# Editing an antibody Fv against a cyclin-like domain: what each change did at the interface

Target, a eukaryotic cyclin-like domain-containing protein: MQKESRTVTLQNGKRRIQQLASQMNLNQHCVDTAFNFFKMAVSKQMTRGRKHTHVIAACLYLTCRAEKTPHMLLDFSDVLQVNVYTLGRTYLHLAKELCINLPDVGQ

Starting Fv, heavy chain (HC) then light chain (LC), each numbered straight through from 1: VH: EVQLQQSGPELVQPGASVKISCKTSGYSITGLYIHWVKQSHGKSLEWIGGIKAGTGETSYKQSFKDKATLTVDKSSSTAYMELNSLTSEDSAVYYCATTGGQYWGQGTLVTVSA VL: DILLTQSPAILSVSPGERVSFSCRASQSISGRLHWFQQRINGSPRLLIEYVMVPMSGIPSRFSGSGSGTDFTLTINSVESEDIADYYCQQALRSPYTFGSGTKLEIK

Co-folded model of the target and the binder:
């Protein structure tokens, strides 16, 4: 386990969120929102013992659901070359730990 | 947020054609893949085909290749499905949807009457 | 074409009961299975993507499970608003096929 400070983790996370969001054609608002989710995830120690790219993708996907974009979990799976079930489980864990209950969809 | 607004109901004669519109808003249509789905009264859903709005590339279920034509007008942010040579078997509600079914139009009722 | 068999055709339960919807694929679909709800006079609504990932705004009483060819949608405690038709769909390869549906009724 590396001794990585919270500041370094957050700086690296923000950069990687920006990179992935650019690949997915997501705007700066989505980047900022996903980074807020990422900061919360780090404070709950959700990046320990798992790849930060999976947590970052989960944060962006959560943002896509909140902003009601057409992005699918499979889109992130394809870009990252990660099993969609792995990302799905990470996303579910993230949503549960952040206590995020998004209200009714599409209305 | 992505929204899909379909054109209104159609009452048409056998042998005619109909063109259903699906206007998108809340996201650039060029970033969308639009699918079309048929639902006959009291029946399940049947995928017709889809179109990559950015490129115009289409895919069709084999049984619909000679029945349906999918197009996109980027300037109006509208996808279209044209159904030709209509018969009573084509009477149904037709939906447009984004990939994975995340967002759906409200449906367009097509009734083919003798 | 990949056939999806849903059973039973009708489920009739009392409020608060646990209910399960079955969907069986004619061949393995690698977890590319989605569940839809369709209320009377409504458009289909995506509930669960990729077997087990609920869409935003979906009540926690809904869950999905399964693998290979056998999949299950579960409502842990049925509410009156859950009266609807439920469809499974495979998203592995075109033509993307739907099951015949299961109608949920409340006694």
């Amino acid at each position: 386990m590396q001794k990585e400070s919270r500041t370094v983790t957050l700086q690296n996370g923000k950069r990687r969120i920006q990179q992935l969001a650019s690949q997915m054609n997501l705007n700066q608002h989505c980047v900022d929102t996903a980074f807020n989710f990422f900061k919360m995830a780090v404070s709950k120690q959700m990046t320990r013992g798992r790849k930060h790219t999976h947590v970052i993708a989960a944060c962006l996907y959560l943002t896509c659901r909140a902003e009601k974009t057409p992005h699918m979990l499979l889109d992130f799976s394809d870009v990252l070359q990660v099993n969609v079930y792995t990302l799905g489980r990470t996303y579910l864990h993230l949503a549960k730990e952040l206590c995020i209950n998004l209200p009714d969809v599409g209305q | 947020e992505v929204q899909l607004q379909q054109s209104g109901p159609e009452l048409v004669q056998p042998g005619a054609s109909v063109k259903i519109s699906c206007k998108t808003s809340g996201y650039s249509i060029t970033g969308l893949y639009i699918h079309w789905v048929k639902q006959s009264h009291g029946k399940s859903l049947e995928w017709i085909g889809g179109i990559k709005a950015g490129t115009g590339e289409t895919s069709y279920k084999q049984s619909f290749k000679d029945k349906a034509t999918l197009t996109v007008d980027k300037s109006s942010s509208t996808a279209y499905m044209e159904l030709n040579s209509l018969t009573s078997e084509d009477s149904a509600v037709y939906y447009c949807a984004t990939t994975g079914g995340q967002y759906w139009g409200q449906g367009t009722l097509v009734t083919v009457s003798a | 074409d990949i056939l999806l068999t849903q059973s039973p055709a009708i489920l009739s339960v009392s409020p608060g009961e646990r209910v399960s919807f079955s969907c069986r694929a004619s061949q393995s679909i690698s977890g590319r299975l989605h569940w839809f709800q369709q209320r009377i006079n409504g458009s289909p609504r995506l509930l669960i993507e990729y077997v087990m990932v609920p869409m935003s705004g979906i009540p926690s009483r809904f869950s999905g499970s399964g693998s290979g060819t056998d999949f299950t949608l579960t409502i842990n405690s049925v509410e009156s608003e859950d009266i609807a038709d439920y469809y499974c769909q495979q998203a592995l390869r075109s033509p993307y096929t739907f099951g015949s549906g299961t109608k949920l009724e409340i006694k």

Every structure and every outcome below was computed by a model; none was measured at the bench.

## HC Q102R / LC P54S

The first candidate changed two CDR loops of the starting design: Q102 in CDR-H3 became arginine, and P54 in CDR-L2 became serine. It was inferior by the score, so the starting design remained the current lead. The edits swapped a neutral polar side chain for a long, positively charged one, and a rigid proline for a small polar residue. Neither the parent nor the candidate was placed on the target with any confidence, so there were no contacts to explain the drop, and the two edits can't be separated.

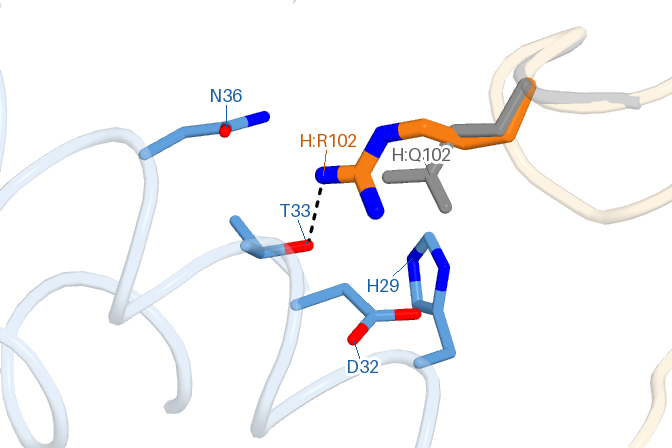
Close-up of HC Q102R, with the old binder laid onto the new pose: old side chain gray, new one orange, and target residues H29, D32, T33 and N36 blue. Here and below, any dashes link polar atoms that lie close in one sampled model; some don't hold up in repeat predictions, and the text doesn't count them.

## LC L33F

Here a single edit went into the starting design, in CDR-L1: L33 became phenylalanine, trading a branched aliphatic side chain for a larger, flat aromatic one. Predicted affinity was lower, and the edit was dropped. The model again gave no dependable placement before or after, so the contacts can't say why.

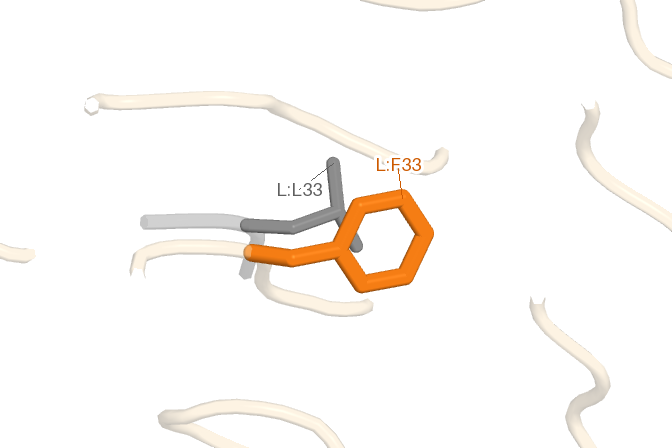
Close-up of LC L33F, with no target residue close enough to be drawn.

## HC G100Y / HC Y103L / LC S56L

This candidate made three edits to the starting design. In CDR-H3, G100 became tyrosine and Y103 became leucine; in CDR-L2, S56 became leucine. The modelled interface deteriorated, and the starting design stayed in front. Together the edits added bulk at a glycine, removed an aromatic hydroxyl, and put a greasy side chain where a small polar one had been. With no trustworthy contacts on either side of the comparison, the loss can't be assigned to any of the three.

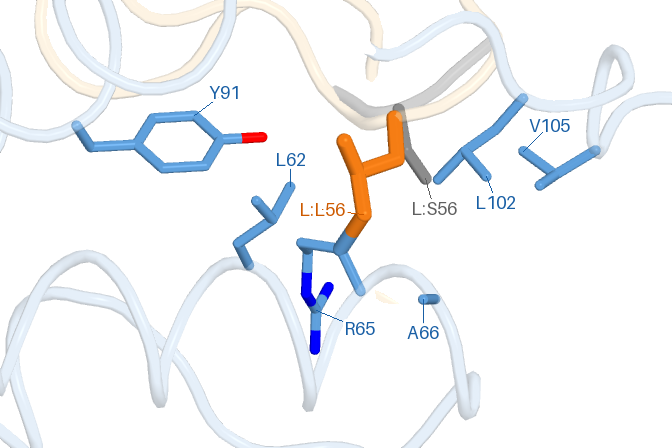
Close-up of LC S56L, with target residues L62, R65, A66, Y91, L102 and V105.

## HC Q102V / LC V53I

Two edits were made to the starting design: Q102 in CDR-H3 became valine, and V53 in CDR-L2 became isoleucine. This candidate was superior by the score and became the current lead, carrying both edits forward. It was also the first to be placed on the target with confidence. HC V102 lay against the target's M72, and LC I53 against its G88. A likely reason is that a nonpolar side chain suits M72 better than glutamine's amide does, but the pair was tested together, so neither edit can claim the gain.

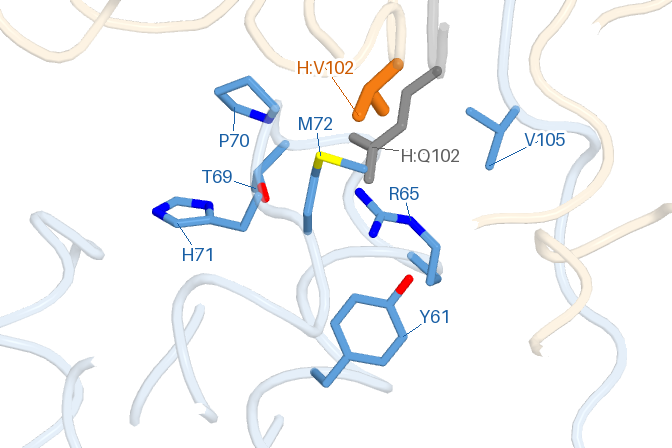
Close-up of HC Q102V, with target residues Y61, R65, T69, P70, H71, M72 and V105.

## HC V102R

The next candidate returned to CDR-H3 in the current lead and changed V102 to arginine, with nothing else altered. Predicted affinity was far lower, and V102 was kept. The valine had been resting on the target's M72; with arginine there, the model no longer found a reliable placement. The probable cause is that a charged side chain is a poor partner for nonpolar M72. As a lone edit, it shows position 102 to be sensitive.

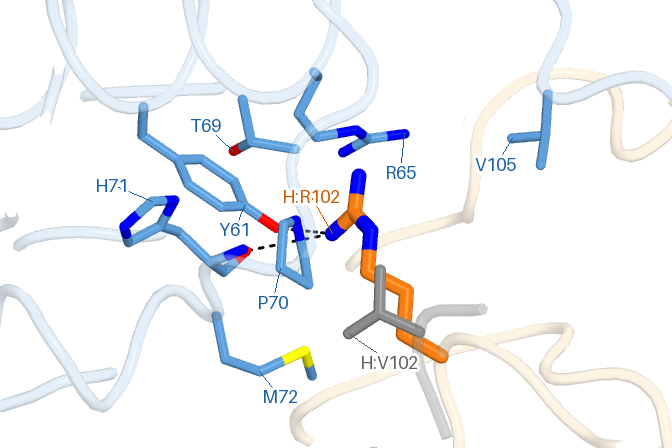
Close-up of HC V102R, with target residues Y61, R65, T69, P70, H71, M72 and V105.

## HC Y27R / HC G31A / HC V102Y

Three heavy-chain edits went into the current lead: Y27 to arginine and G31 to alanine in CDR-H1, and V102 to tyrosine in CDR-H3. The modelled interface deteriorated severely, and none of the edits was kept. Before the change, Y27 did a good deal of work: its side chain hydrogen-bonded to the backbone of the target's N25 and to H71, and it packed against P70 and H71. G31 only grazed N25, while V102 covered M72. No dependable contacts survived. Losing Y27's aromatic ring may have contributed, but the three edits came together and the blame can't be divided.

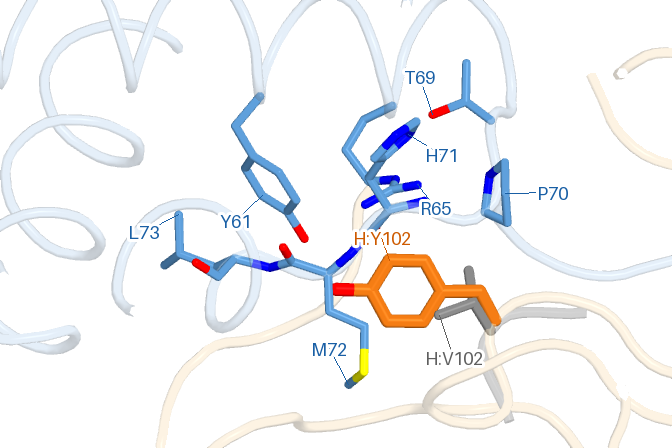
Close-up of HC V102Y, with the variant laid onto the earlier design's pose and target residues Y61, R65, T69, P70, H71, M72 and L73.

## LC M52Y / LC P54K

This candidate made two CDR-L2 edits to the current lead: M52 became tyrosine and P54 became lysine. By the score it was level with its parent, so the lead did not change. Y52 still packed against the target's Y85, as M52 had, and its side chain added a hydrogen bond to the Y85 backbone. P54 had rested on L92, whereas K54 held no lasting contact. One contact gained and another lost may have offset each other, though that is only an inference.

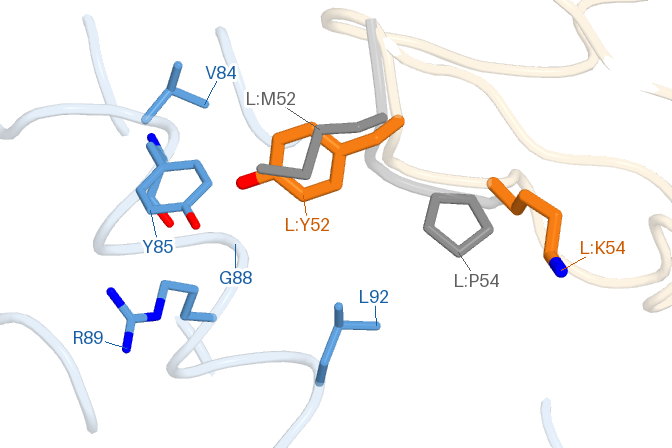
Close-up of LC M52Y and P54K, with target residues V84, Y85, G88, R89 and L92.

## LC M52F

At the same CDR-L2 position in the current lead, M52 became phenylalanine, this time as a lone edit. Predicted affinity was higher, and F52 was carried forward in the new lead. M52 had touched only the target's Y85; F52 packed against Y85, G88 and L92. A nonpolar aromatic ring plausibly suits this largely hydrophobic patch. The gain came even though HC Y27 lost its hydrogen bond to H71.

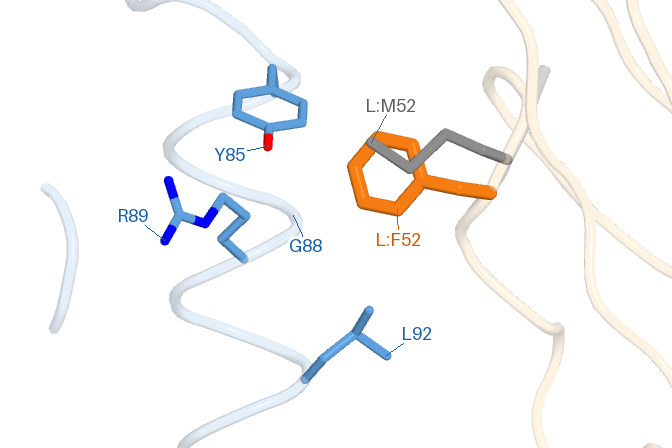
Close-up of LC M52F, with target residues Y85, G88, R89 and L92.

## HC V102I / LC F52L / LC S56N

Three edits were made to the current lead: V102 to isoleucine in CDR-H3, and F52 to leucine and S56 to asparagine in CDR-L2. The candidate was far inferior by the score, and all three were discarded. In the parent, V102 sat on M72 and F52 on Y85, G88 and L92. S56 packed against the target's R65 and L102, its side chain hydrogen-bonded to the P103 backbone, and its own backbone paired with that of V105. The model found no reliable placement for the candidate. Replacing the aromatic ring at 52 may have hurt, but the data don't isolate it.

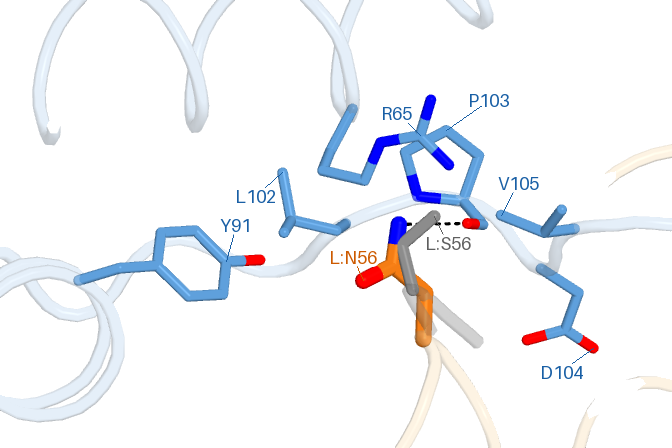
Close-up of LC S56N, with target residues R65, Y91, L102, P103, D104 and V105.

## HC L32P / LC Y50G / LC S56Q

This candidate also carried three edits on the current lead: L32 in CDR-H1 became proline, while in CDR-L2 Y50 became glycine and S56 became glutamine. The modelled interface improved greatly, and all three edits went into the new lead.

The contacts did not simply multiply. HC P32 only brushed the target's P70, which L32 had packed against. LC G50 gave up most of Y50's contact with L74, V84 and Y85. Q56 kept R65 but lost S56's contacts with L102, P103 and V105. Elsewhere, HC E1 lost a salt bridge with K68, and HC Y103 lost its packing on K68 and V105. In return, LC R32, H34 and E49 all packed against L74. Removing the bulky Y50 side chain may have opened L74 to them, but the edits were not tested separately, and the contacts alone don't account for so large a gain.

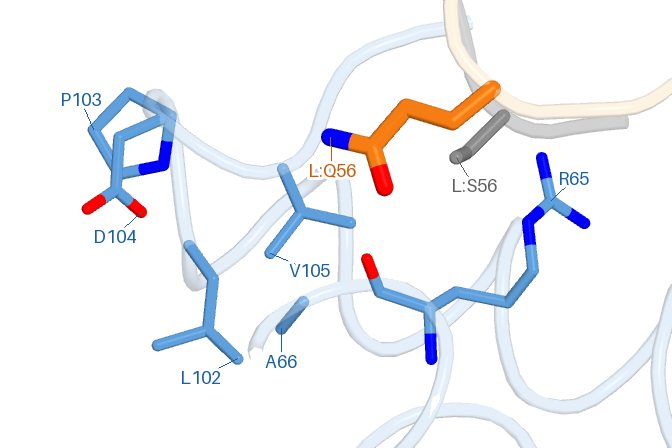
Close-up of LC S56Q, with target residues R65, A66, L102, P103, D104 and V105.

## HC T98H / LC G31V / LC F52M

Three loops of the current lead were edited: T98 in CDR-H3 became histidine, G31 in CDR-L1 became valine, and F52 in CDR-L2 became methionine. Predicted affinity was much lower, and the lead stood. H98 still packed against the target's P70, as T98 had, and V31 gained packing on Y85. M52, however, kept only Y85 out of F52's set of Y85, G88, R89 and L92. LC H34 and E49 also lost L74, and LC V51 lost Y85. The narrower reach of methionine probably played a part, though its share can't be isolated.

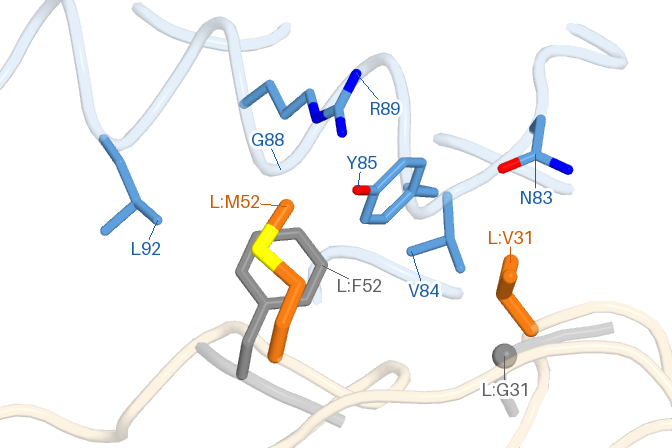
Close-up of LC F52M and G31V, with target residues N83, V84, Y85, G88, R89 and L92.

## HC Y27H / LC R32L

Two edits were made to the current lead: Y27 in CDR-H1 became histidine, and R32 in CDR-L1 became leucine. The candidate was far inferior by the score and was set aside. Y27 had been packing against the target's T69 and P70. R32 had packed on L74 and formed a salt bridge with D78. The model placed neither replacement with confidence. Leucine carries no charge to pair with D78, a likely handicap, but this candidate could not separate that from the change at Y27.

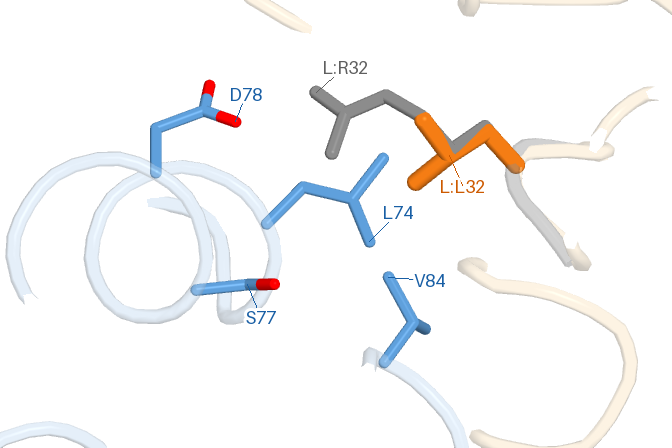
Close-up of LC R32L, with the variant laid onto the earlier design's pose and target residues L74, S77, D78 and V84.

## LC R32F

This time R32 in CDR-L1 of the current lead was changed alone, to phenylalanine. The modelled interface deteriorated sharply, and R32 was retained. The arginine's packing on the target's L74 and its salt bridge with D78 both went, along with any reliable placement. Phenylalanine is nonpolar like L74 but can't answer the charge on D78, which probably explains much of the loss. With a single edit, the result does belong to this position.

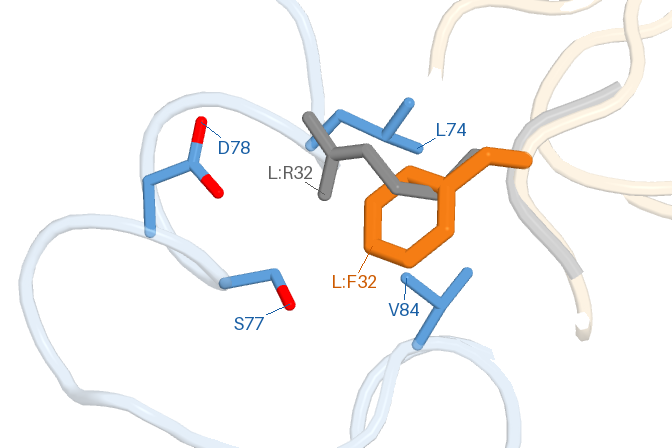
Close-up of LC R32F, with the variant laid onto the earlier design's pose and target residues L74, S77, D78 and V84.

## HC T98S

A single CDR-H3 edit changed T98 of the current lead to serine, which keeps the hydroxyl and removes a methyl group. Predicted affinity was lower, though without the collapse seen at some other positions, and T98 stayed. T98 had packed against the target's P70; S98 only grazed it. The missing methyl is the natural suspect, since it is the nonpolar part of threonine.

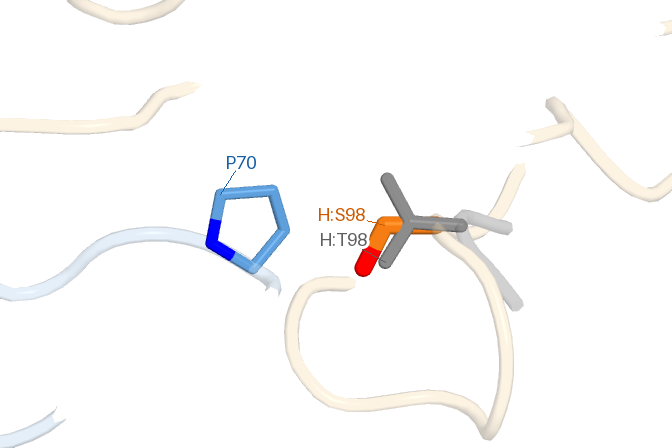
Close-up of HC T98S, with target residue P70.

## HC G31R / HC G100T / LC G31Y

Three glycines in the current lead were replaced: HC G31 in CDR-H1 by arginine, HC G100 in CDR-H3 by threonine, and LC G31 in CDR-L1 by tyrosine. The candidate was far inferior by the score, and the glycines were kept. Yet several contacts grew: HC R31 packed on the target's N25, LC Y31 on V84 and Y85, and HC Y103 on K68, while HC T100 still only skimmed M72. Against that, LC V51 lost its packing on Y85, and LC G66 lost a backbone hydrogen bond to Y85. Bulk at LC 31 may have disturbed those neighbors, but the contacts don't fully explain the size of the drop.

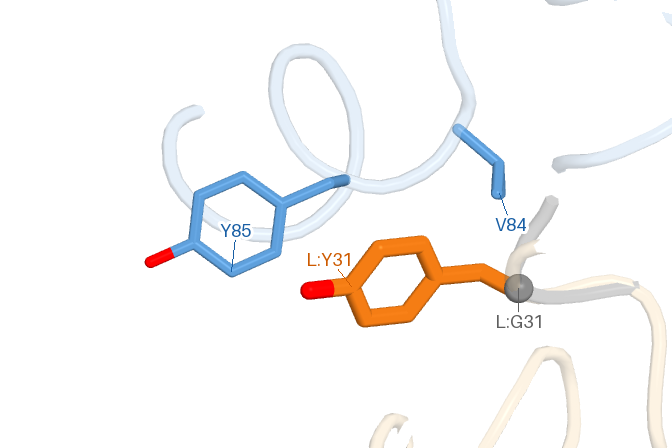
Close-up of LC G31Y, with target residues V84 and Y85.

## LC I53V

One CDR-L2 edit took I53 of the current lead back to valine, the residue in the starting design. Predicted affinity was essentially unchanged, so I53 stayed in the lead. I53 had packed on the target's L73, G88 and Y91; V53 kept G88 and Y91 but not L73. Both side chains are nonpolar, and the smaller one apparently filled the site well enough.

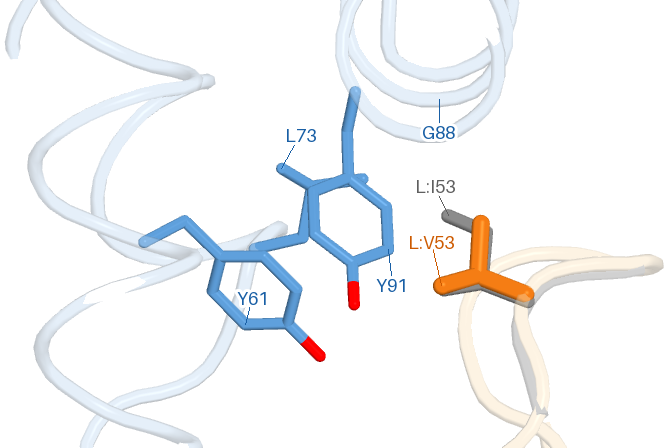
Close-up of LC I53V, with target residues Y61, L73, G88 and Y91.

## The overall best

The best design was the candidate built with HC L32P / LC Y50G / LC S56Q. It also carried HC Q102V, LC V53I and LC M52F from earlier leads, and it was far superior to the starting design by the score.

Final Fv, HC then LC: VH: EVQLQQSGPELVQPGASVKISCKTSGYSITGPYIHWVKQSHGKSLEWIGGIKAGTGETSYKQSFKDKATLTVDKSSSTAYMELNSLTSEDSAVYYCATTGGVYWGQGTLVTVSA VL: DILLTQSPAILSVSPGERVSFSCRASQSISGRLHWFQQRINGSPRLLIEGVFIPMQGIPSRFSGSGSGTDFTLTINSVESEDIADYYCQQALRSPYTFGSGTKLEIK

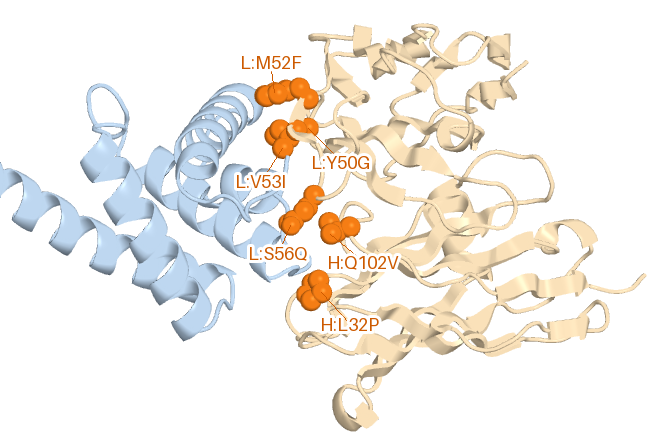
The whole final complex, target pale blue and binder pale orange, with the side chains that differ from the start as orange spheres.

## What this target wants from a binder

The clearest single-edit lesson is at LC 32. The predictions favor arginine there, packed on the target's L74 and paired with D78; uncharged phenylalanine was far worse, and leucine failed too, alongside another edit.

At LC 52 they favor phenylalanine, which spreads over Y85, G88, R89 and L92. It beat methionine in a direct swap, while the returns to leucine and methionine came in losing combinations. At LC 53, valine and isoleucine served about equally well against G88 and Y91.

On the heavy chain, position 102 wants a compact nonpolar residue against P70 and M72. Valine is the safe choice and arginine a poor one; tyrosine and isoleucine were only tried in mixed candidates. T98 should keep its methyl group near P70. Y27, packed on T69 and P70, looks worth keeping, although both of its replacements were tested with other edits.

HC P32, LC G50 and LC Q56 are best kept as a set, because their large predicted gain was never split up. LC E49 also merits protection: in the final model it hydrogen-bonds to Y61 and to the backbone of L73 and L74, but it was never varied.

Finally, the predictions advise caution about adding bulk at HC G31, HC G100 and LC G31. Every such candidate lost, always with several edits at once, and new contacts at these glycines did not bring a better score.